Side-chain changes in a minibinder against a Paenibacillus phosphoesterase

The site on this target, a calcineurin-like phosphoesterase domain-containing protein from an unclassified Paenibacillus, posed a mixed chemical problem. A binder had to cover hydrophobic strands, satisfy open backbone hydrogen-bonding groups, and accommodate histidines and charges of both signs around them.

Target sequence: MSSLFALLYEDDEFVYTHAGLNPHEPLHQQNRSILWMSESDFYSIPRSILQRLTDNKPIVHGHTPVERIYFDGVRLNCDMGSNTYSIKEERGLGLVNVRELTYIVYKTALKKMETRNVNRM

Starting minibinder, 86 residues: GEEEDDEEFEEMVEVFLEFLSDISEELKEALKIILRAAPEEYDDGDSDPKVKFIMDPDDDDDDDNMSVIFRFPRFNFVLIFFADAR

This is the structural model for those sequences.
Amino acid sequence: MSSLFALLYEDDEFVYTHAGLNPHEPLHQQNRSILWMSESDFYSIPRSILQRLTDNKPIVHGHTPVERIYFDGVRLNCDMGSNTYSIKEERGLGLVNVRELTYIVYKTALKKMETRNVNRM
Amino acid sequence: GEEEDDEEFEEMVEVFLEFLSDISEELKEALKIILRAAPEEYDDGDSDPKVKFIMDPDDDDDDDNMSVIFRFPRFNFVLIFFADAR
């Protein structure tokens, strides 16, 4: 189970974080505060700063759930509130095709599945 | 072929879900359901789907800010389960 747990992950295509990234530190010197960064704080960071931080890899993140998955060219919020929305009919899981920018959402309480396009901003 | 790949995939998901002590059985079933919806592009020659936990590695009991990534290196799909508590 070595390497199973980390504060963030990076593969050839993406950086994966729970909530956000601190723009004032290198990617490999991030601290635990990135686990609870607010959506407003994360989205206030200029895109170009994040692009330099991640060497132009998009960032897959969540923490603040969304009704529809969106991608602004830099940040892809995939959190559909499966464990957080208090109204259980709003809870969903999203399986994202990152090449086509489409996703399948499963509404867990409603037991309904549908295909959607990722909102491009 | 595809049926055998689906059973192997579901067994792998079940093993990893056993490490998630805090999620409900309903949510575990939902994860299995959506992960089965992955398209036929699943390469049965690829040995290693990737499951990773994003958390503070120095805090072994922090359930409030954890994510689980399901990433398939040869496929264009990602699912991240966000285990936030309120």
């Amino acid at each position: 189970m070595s390497s199973l747990f980390a504060l963030l992950y990076e593969d050839d295509e993406f950086v994966y974080t729970h909530a956000g990234l601190n723009p004032h530190e290198p990617l490999h010197q991030q601290n635990r505060s990135i686990l609870w960064m607010s959506e407003s704080d994360f989205y206030s960071i200029p895109r170009s700063i994040l692009q330099r931080l991640t060497d132009n890899k998009p960032i897959v993140h969540g923490h603040t759930p969304v009704e529809r998955i969106y991608f602004d060219g830099v940040r892809l919020n995939c959190d559909m509130g499966s464990n957080t929305y208090s109204i259980k009919e709003e809870r969903g899981l999203g399986l994202v095709n990152v090449r086509e920018l489409t996703y399948i959402v499963y509404k867990t309480a409603l037991k309904k599945m549908e295909t959607r396009n990722v909102n491009r901003m | 072929g595809e049926e055998e790949d689906d059973e192997e995939f579901e067994e792998m998901v079940e093993v990893f879900l056993e490490f998630l002590s805090d999620i409900s059985e309903e949510l575990k079933e939902a994860l299995k359901i959506i992960l089965r919806a992955a398209p036929e592009e699943y390469d049965d020659g690829d040995s290693d789907p990737k499951v990773k936990f994003i958390m503070d590695p120095d805090d072994d009991d922090d359930d409030d800010n954890m994510s689980v990534i399901f990433r398939f290196p040869r496929f264009n799909f990602v699912l991240i389960f966000f285990a936030d508590a309120r």

All structures and binding effects described here, however plausible, were computed rather than measured.

In the starting model, the binder's second helix lay against target L93, L95 and Y106. Its first and third strands made backbone hydrogen bonds with the target, while binder D56 and R71 formed salt bridges. Each step altered the template, meaning the best design up to that point.

1. In the F82I variant, the predicted interaction with the target was preserved. On the binder's third strand, F82 had rested against target H18, H61, G62, C78 and D79. Isoleucine kept H18 and D79, reached target T84 and made a backbone hydrogen bond to N83. The new contacts may have offset the loss of the ring. The template stayed unchanged.

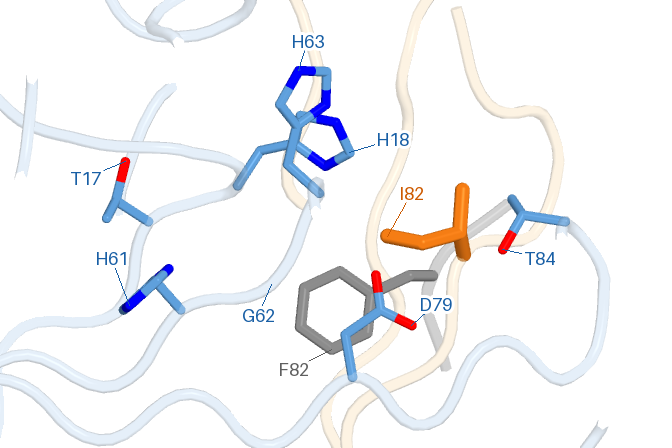
F82I, with the old side chain gray, the new one orange and target residues, including H18, H61 and D79, blue. The close-ups each come from a single predicted structure, whose polar contacts are dashed; the text goes by what most predictions agree on, which may be fewer bonds.

2. With R71F, F82I and D84P, computed binding stayed put. On the second strand, F71 lay against target Y16 but gave up arginine's salt bridges to D11 and E13. I82 again touched target H18 and D79, while P84 lost hydrogen bonds to target H18, H63 and N83. Removing a negative charge near target D79 may have compensated. None of the changes was kept.

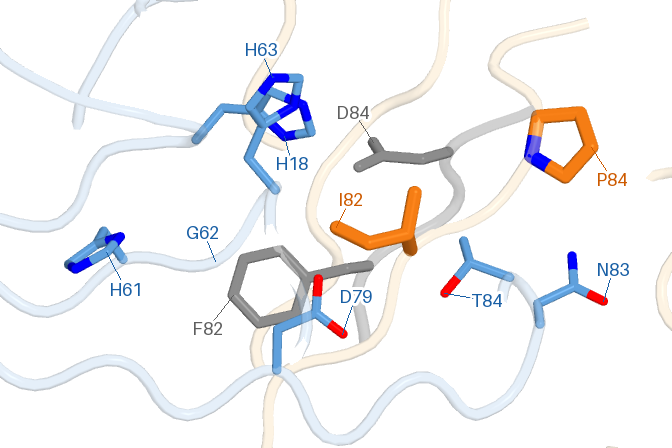
F82I and D84P beside target H18, H63, D79 and N83.

3. According to the model, A37G likely diminished binding. Alanine on the second helix had touched target M113, whereas glycine found no stable partner. Losing the methyl group could have cost both packing and helix stability, and A37 was retained.

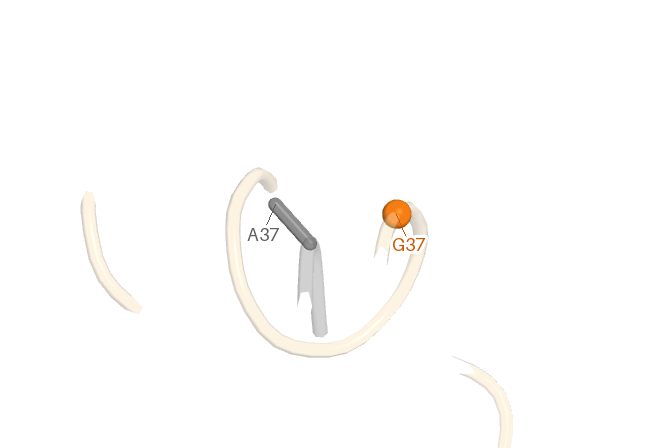
A37G, with the old binder laid onto the new pose and no target residue near enough to draw.

4. Once A38P was made, the binder was expected to grip about as tightly as the template. In the loop after the second helix, proline settled against target L95, which alanine had only grazed. The loop apparently tolerated the rigid ring without profiting from it, and the change was set aside.

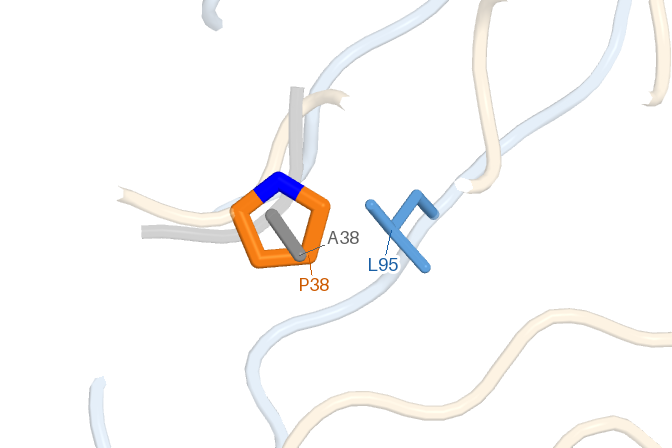
A38P beside target L95.

5. In the variant carrying M66V, S67M and F77L, the modelled interaction was strengthened. On the second strand, M67 traded serine's hydrogen bond to target H18 for packing against T17 and H18, and V66 lost a marginal contact with that histidine. On the third strand, L77 kept phenylalanine's partners, target L95 and N97. Extra burial by methionine was a plausible cause, but no change was tested alone. All three entered the template.

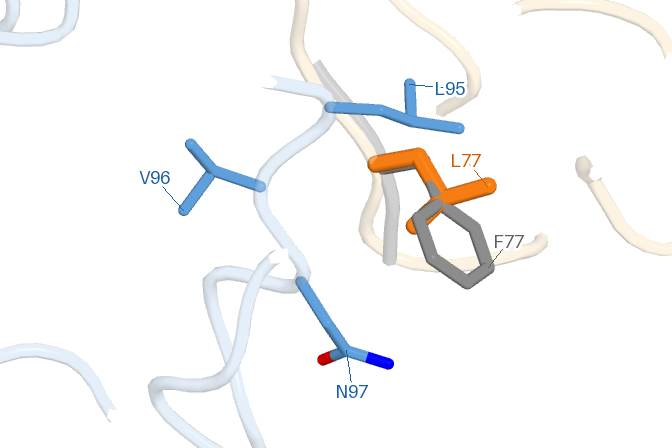
F77L beside target L95, V96 and N97.

6. For I34A, K52Y and F82I together, predicted binding went down. I34 on the second helix had spanned target L93, G94, L95, I104 and Y106, of which alanine reached only L95. On the first strand, Y52 added contact with target Y16 and a hydrogen bond to D11, while I82 held only target D79. Uncovering the hydrophobic patch may have outweighed the gains. The set was dropped.

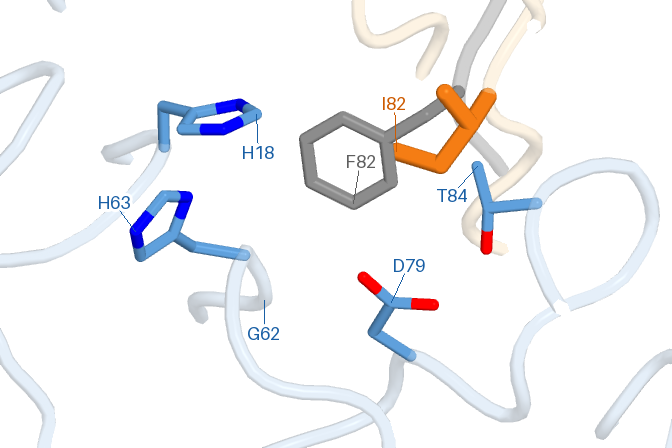
F82I among target H18, G62, H63 and D79.

7. The model indicated that D56R, V78A and F82M likely diminished binding. Loop residue D56 had formed a salt bridge with target R32, which the like-charged arginine could not replace. A78 kept its backbone bond to target V96, but M82 left phenylalanine's contacts and merely brushed target S82 and N83. Either loss could have mattered, and the template stood.

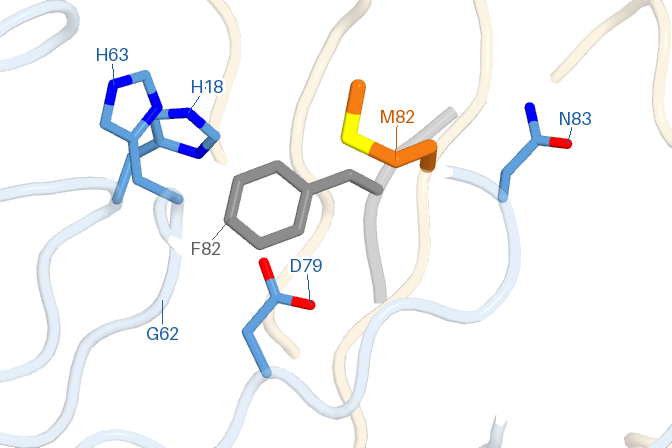
F82M near target H18, H63, D79 and N83.

8. With E26D in place, the binder was predicted to hold about as firmly as the template. Glutamate on the second helix had scarcely reached target T108 and A109, so the shorter aspartate, which made no lasting contact, probably had little to lose. E26 stayed.

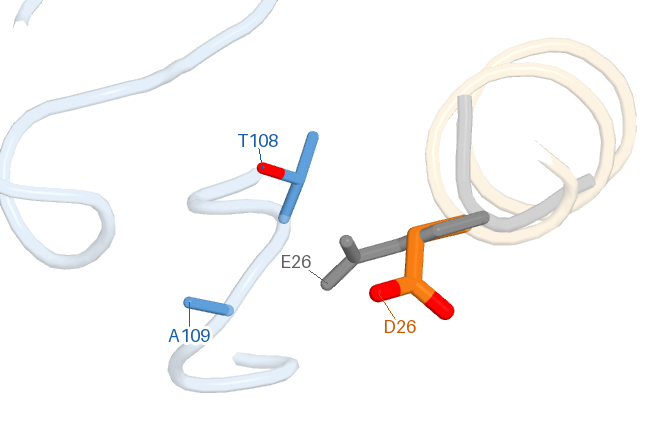
E26D near target T108 and A109.

9. In the E26P variant, the computed interaction was greatly weakened. Proline lost the same faint contacts with target T108 and A109 as aspartate had, so these did not explain the result. More likely, its ring and missing backbone NH disturbed the helix. The change was rejected.

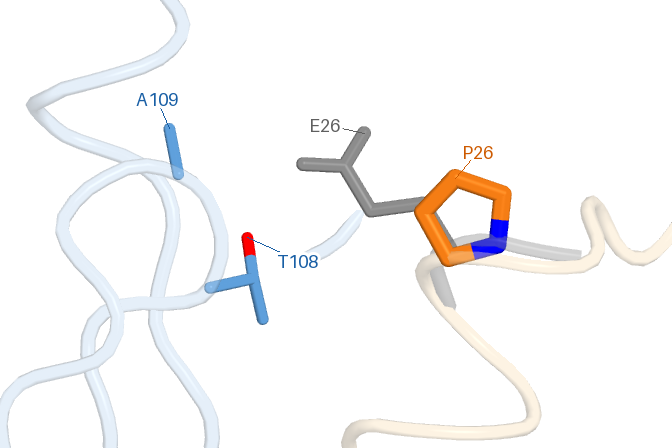
E26P near target T108 and A109.

10. When F82I was tried alone on the current template, predicted binding went up. Isoleucine kept target H18 and the backbone bond to N83 while releasing G62, H63 and D79, and binder L27 regained contact with target N83. The same change had been neutral in step 1, which suggested that its benefit depended on the changes from step 5. I82 joined the template.

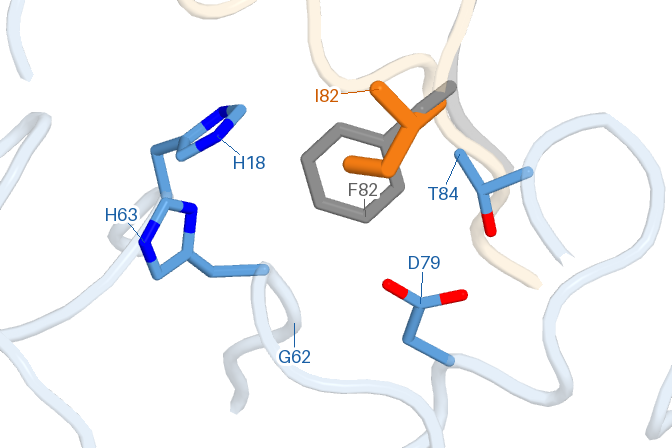
F82I beside target H18, G62, H63 and D79.

11. By the model's account, F19V, F53V and R71K likely diminished binding. On the first helix, V19 kept target F5 but lost L4, whereas V53 on the first strand retained both. K71 preserved the salt bridge to target D11 and touched Y9, but lost arginine's links to E13, F14 and Y16. Lysine's smaller hydrogen-bonding capacity and the loss of two aromatic rings were both possible causes. Nothing was carried forward.

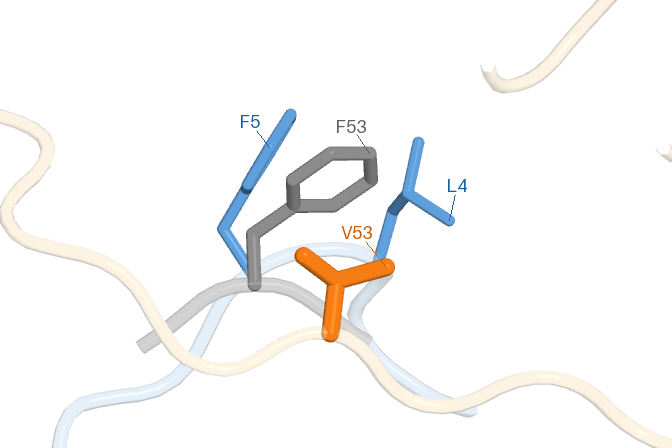
F53V beside target L4 and F5.

12. Once I34V, L35I and I54L were made, the binder was expected to grip far more loosely than the template. V34 no longer reached target G94 or I104, binder I35 lost a slight contact with target L95, and L54 on the first strand let go of target Y9. All three remained aliphatic, so size and branching seemed to matter. The set was discarded.

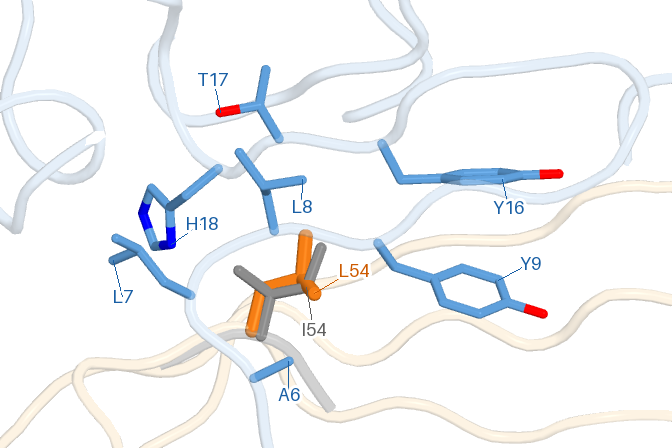
I54L among target L8, Y9, Y16 and T17.

13. In the binder's L35Y variant, the predicted interaction was sharply weakened. This second-helix leucine had only skimmed target L95, and tyrosine made no steady contact, a difference too small to explain the result. The bulky ring may instead have upset the binder's own packing. Leucine was retained.

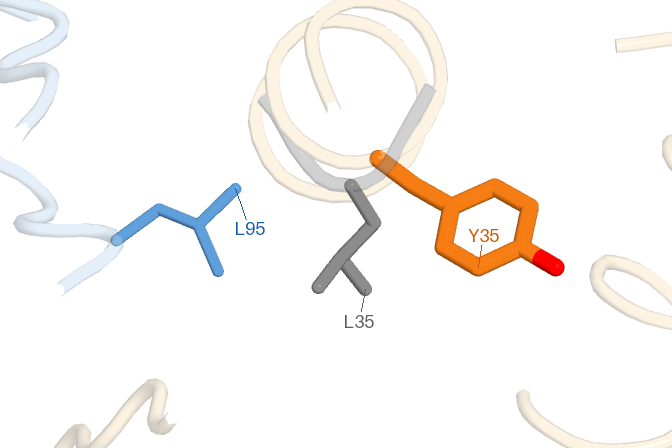
Binder L35Y near target L95.

14. With I34L alone, computed binding fell steeply. Leucine still met target L93, L95, I104 and Y106 but lost G94, and binder L79 lost target L93. Since the two side chains are isomers, the result pointed to shape, with isoleucine's branch near the backbone perhaps fitting better over the glycine. I34 stayed.

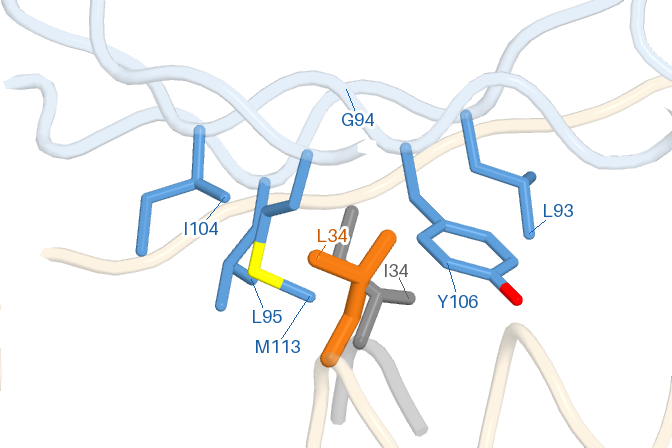
I34L against target L93, G94, L95, I104 and Y106.

15. The model suggested that F53R likely diminished binding by a wide margin. Arginine kept the backbone bonds to target L4 and A6 and the contact with F5, but no longer packed against L4. Binder F19 also lost both target L4 and F5, as though the charge had broken up a shared hydrophobic cluster. The change was rejected.

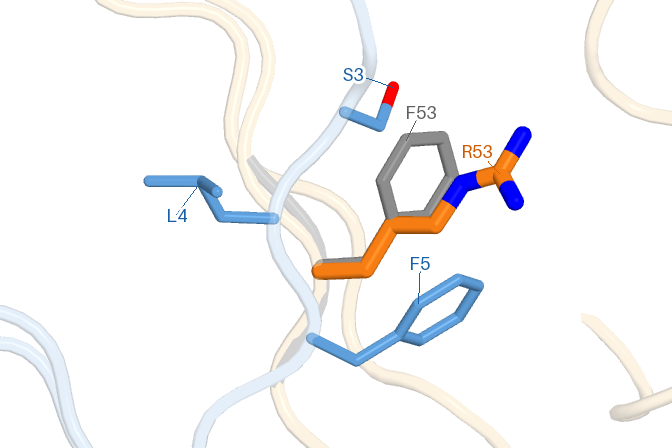
F53R beside target S3, L4 and F5.

16. Once A30G, M55E and D56A were made, the binder was predicted to grip more tightly than the template. E55 on the first strand took over the salt bridge to target R32 from D56, kept methionine's contacts with target F5 and A6, and added target S3 and L35. A56 met target H18, and neighbouring binder P57 lay against target L35 and W36. On the second helix, G30 largely withdrew from target Y106 and T108. Relocating the acid may have let the loop seat better, although no single change was isolated. All three were adopted.

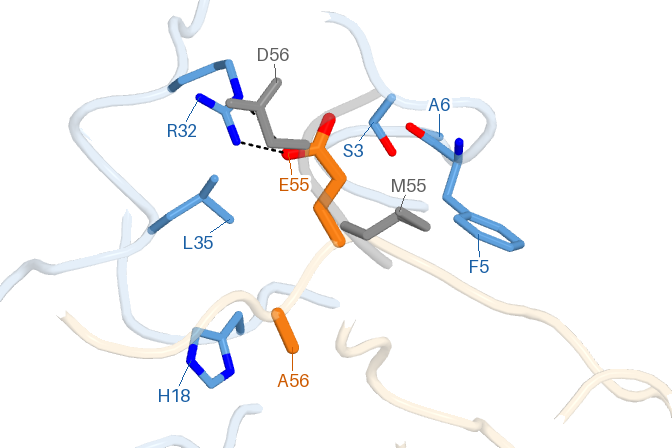
M55E and D56A near target F5, H18, R32 and L35.

17. In the variant with L27Q, I34L and V78I, the modelled interaction was much weakened. On the second helix, Q27 exchanged hydrophobic contact with target L93 for a hydrogen bond to S82, and L34 again missed target G94. I78 kept its backbone bond and added contacts with target F14, V60 and V98. Step 14 made I34L a likely contributor to the decline. The template was unchanged.

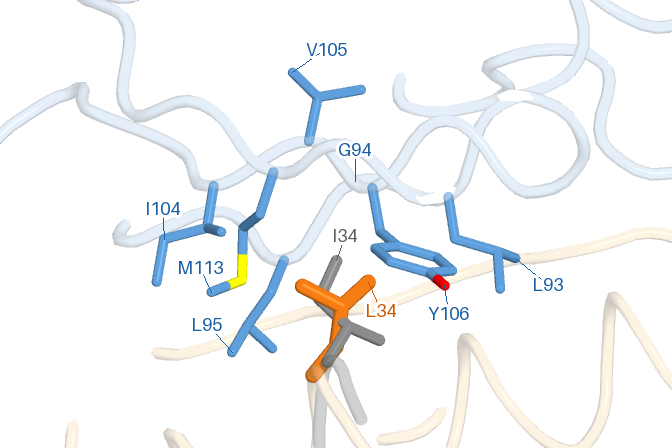
I34L among target L93, G94, L95, I104 and Y106.

18. For I33E, I34L and V78I, predicted binding went down. E33 lay against target Y106 as isoleucine had, L34 once more lacked target G94, and I78 reached target F14, Y16, V60 and V98. I34L was again a suspect, but the contacts did not establish why this decline was milder. The changes were not kept.

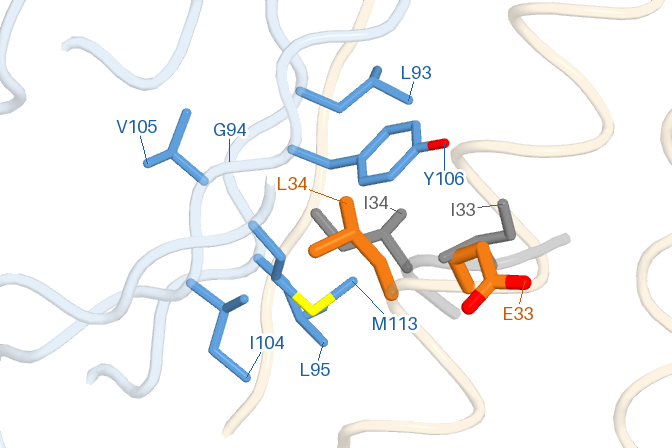
I34L and I33E near target G94, L95, Y106 and M113.

The best design came from step 16 and carried A30G, M55E, D56A, M66V, S67M, F77L and F82I. It was predicted to bind far better than the start, with a confidently modelled interface.

Final sequence: GEEEDDEEFEEMVEVFLEFLSDISEELKEGLKIILRAAPEEYDDGDSDPKVKFIEAPDDDDDDDNVMVIFRFPRFNLVLIFIADAR

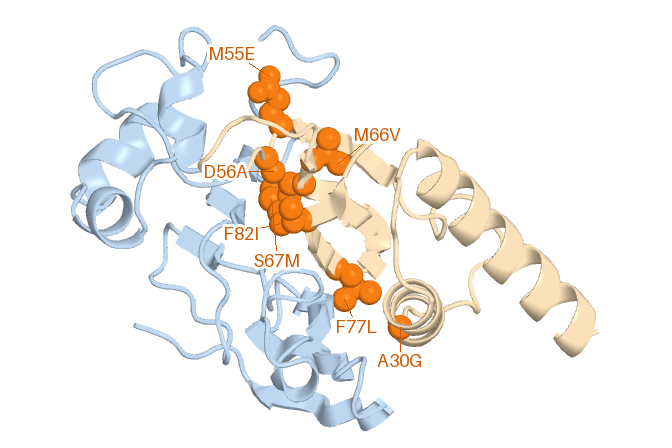
The final complex, with the target pale blue, the binder pale orange and side chains that differ from the start as orange spheres.

The predictions favored isoleucine at binder position 34, covering target L93, G94, L95, I104 and Y106, with L27, L31 and I33 packed alongside. Every variant that replaced it fared worse. They also favored phenylalanine over arginine at 53, beside target F5, and the retention of binder L35 and A37. Along the strands, the preferred design combined aliphatic M67, L77 and I82 with backbone hydrogen bonds from binder positions 55, 76 and 78 to target A6, V98 and V96, respectively.

Among the charges, the best model placed glutamate at binder position 55, next to A56, to meet target R32. It also kept binder R71 against target D11 and E13, although one combination lost those bridges at no net predicted cost. The changes the predictions most clearly disfavored were proline at helix position 26, leucine at 34, tyrosine at 35 and arginine at 53. Two of those positions hardly touched the target, so sparse contact did not make a residue safe to change.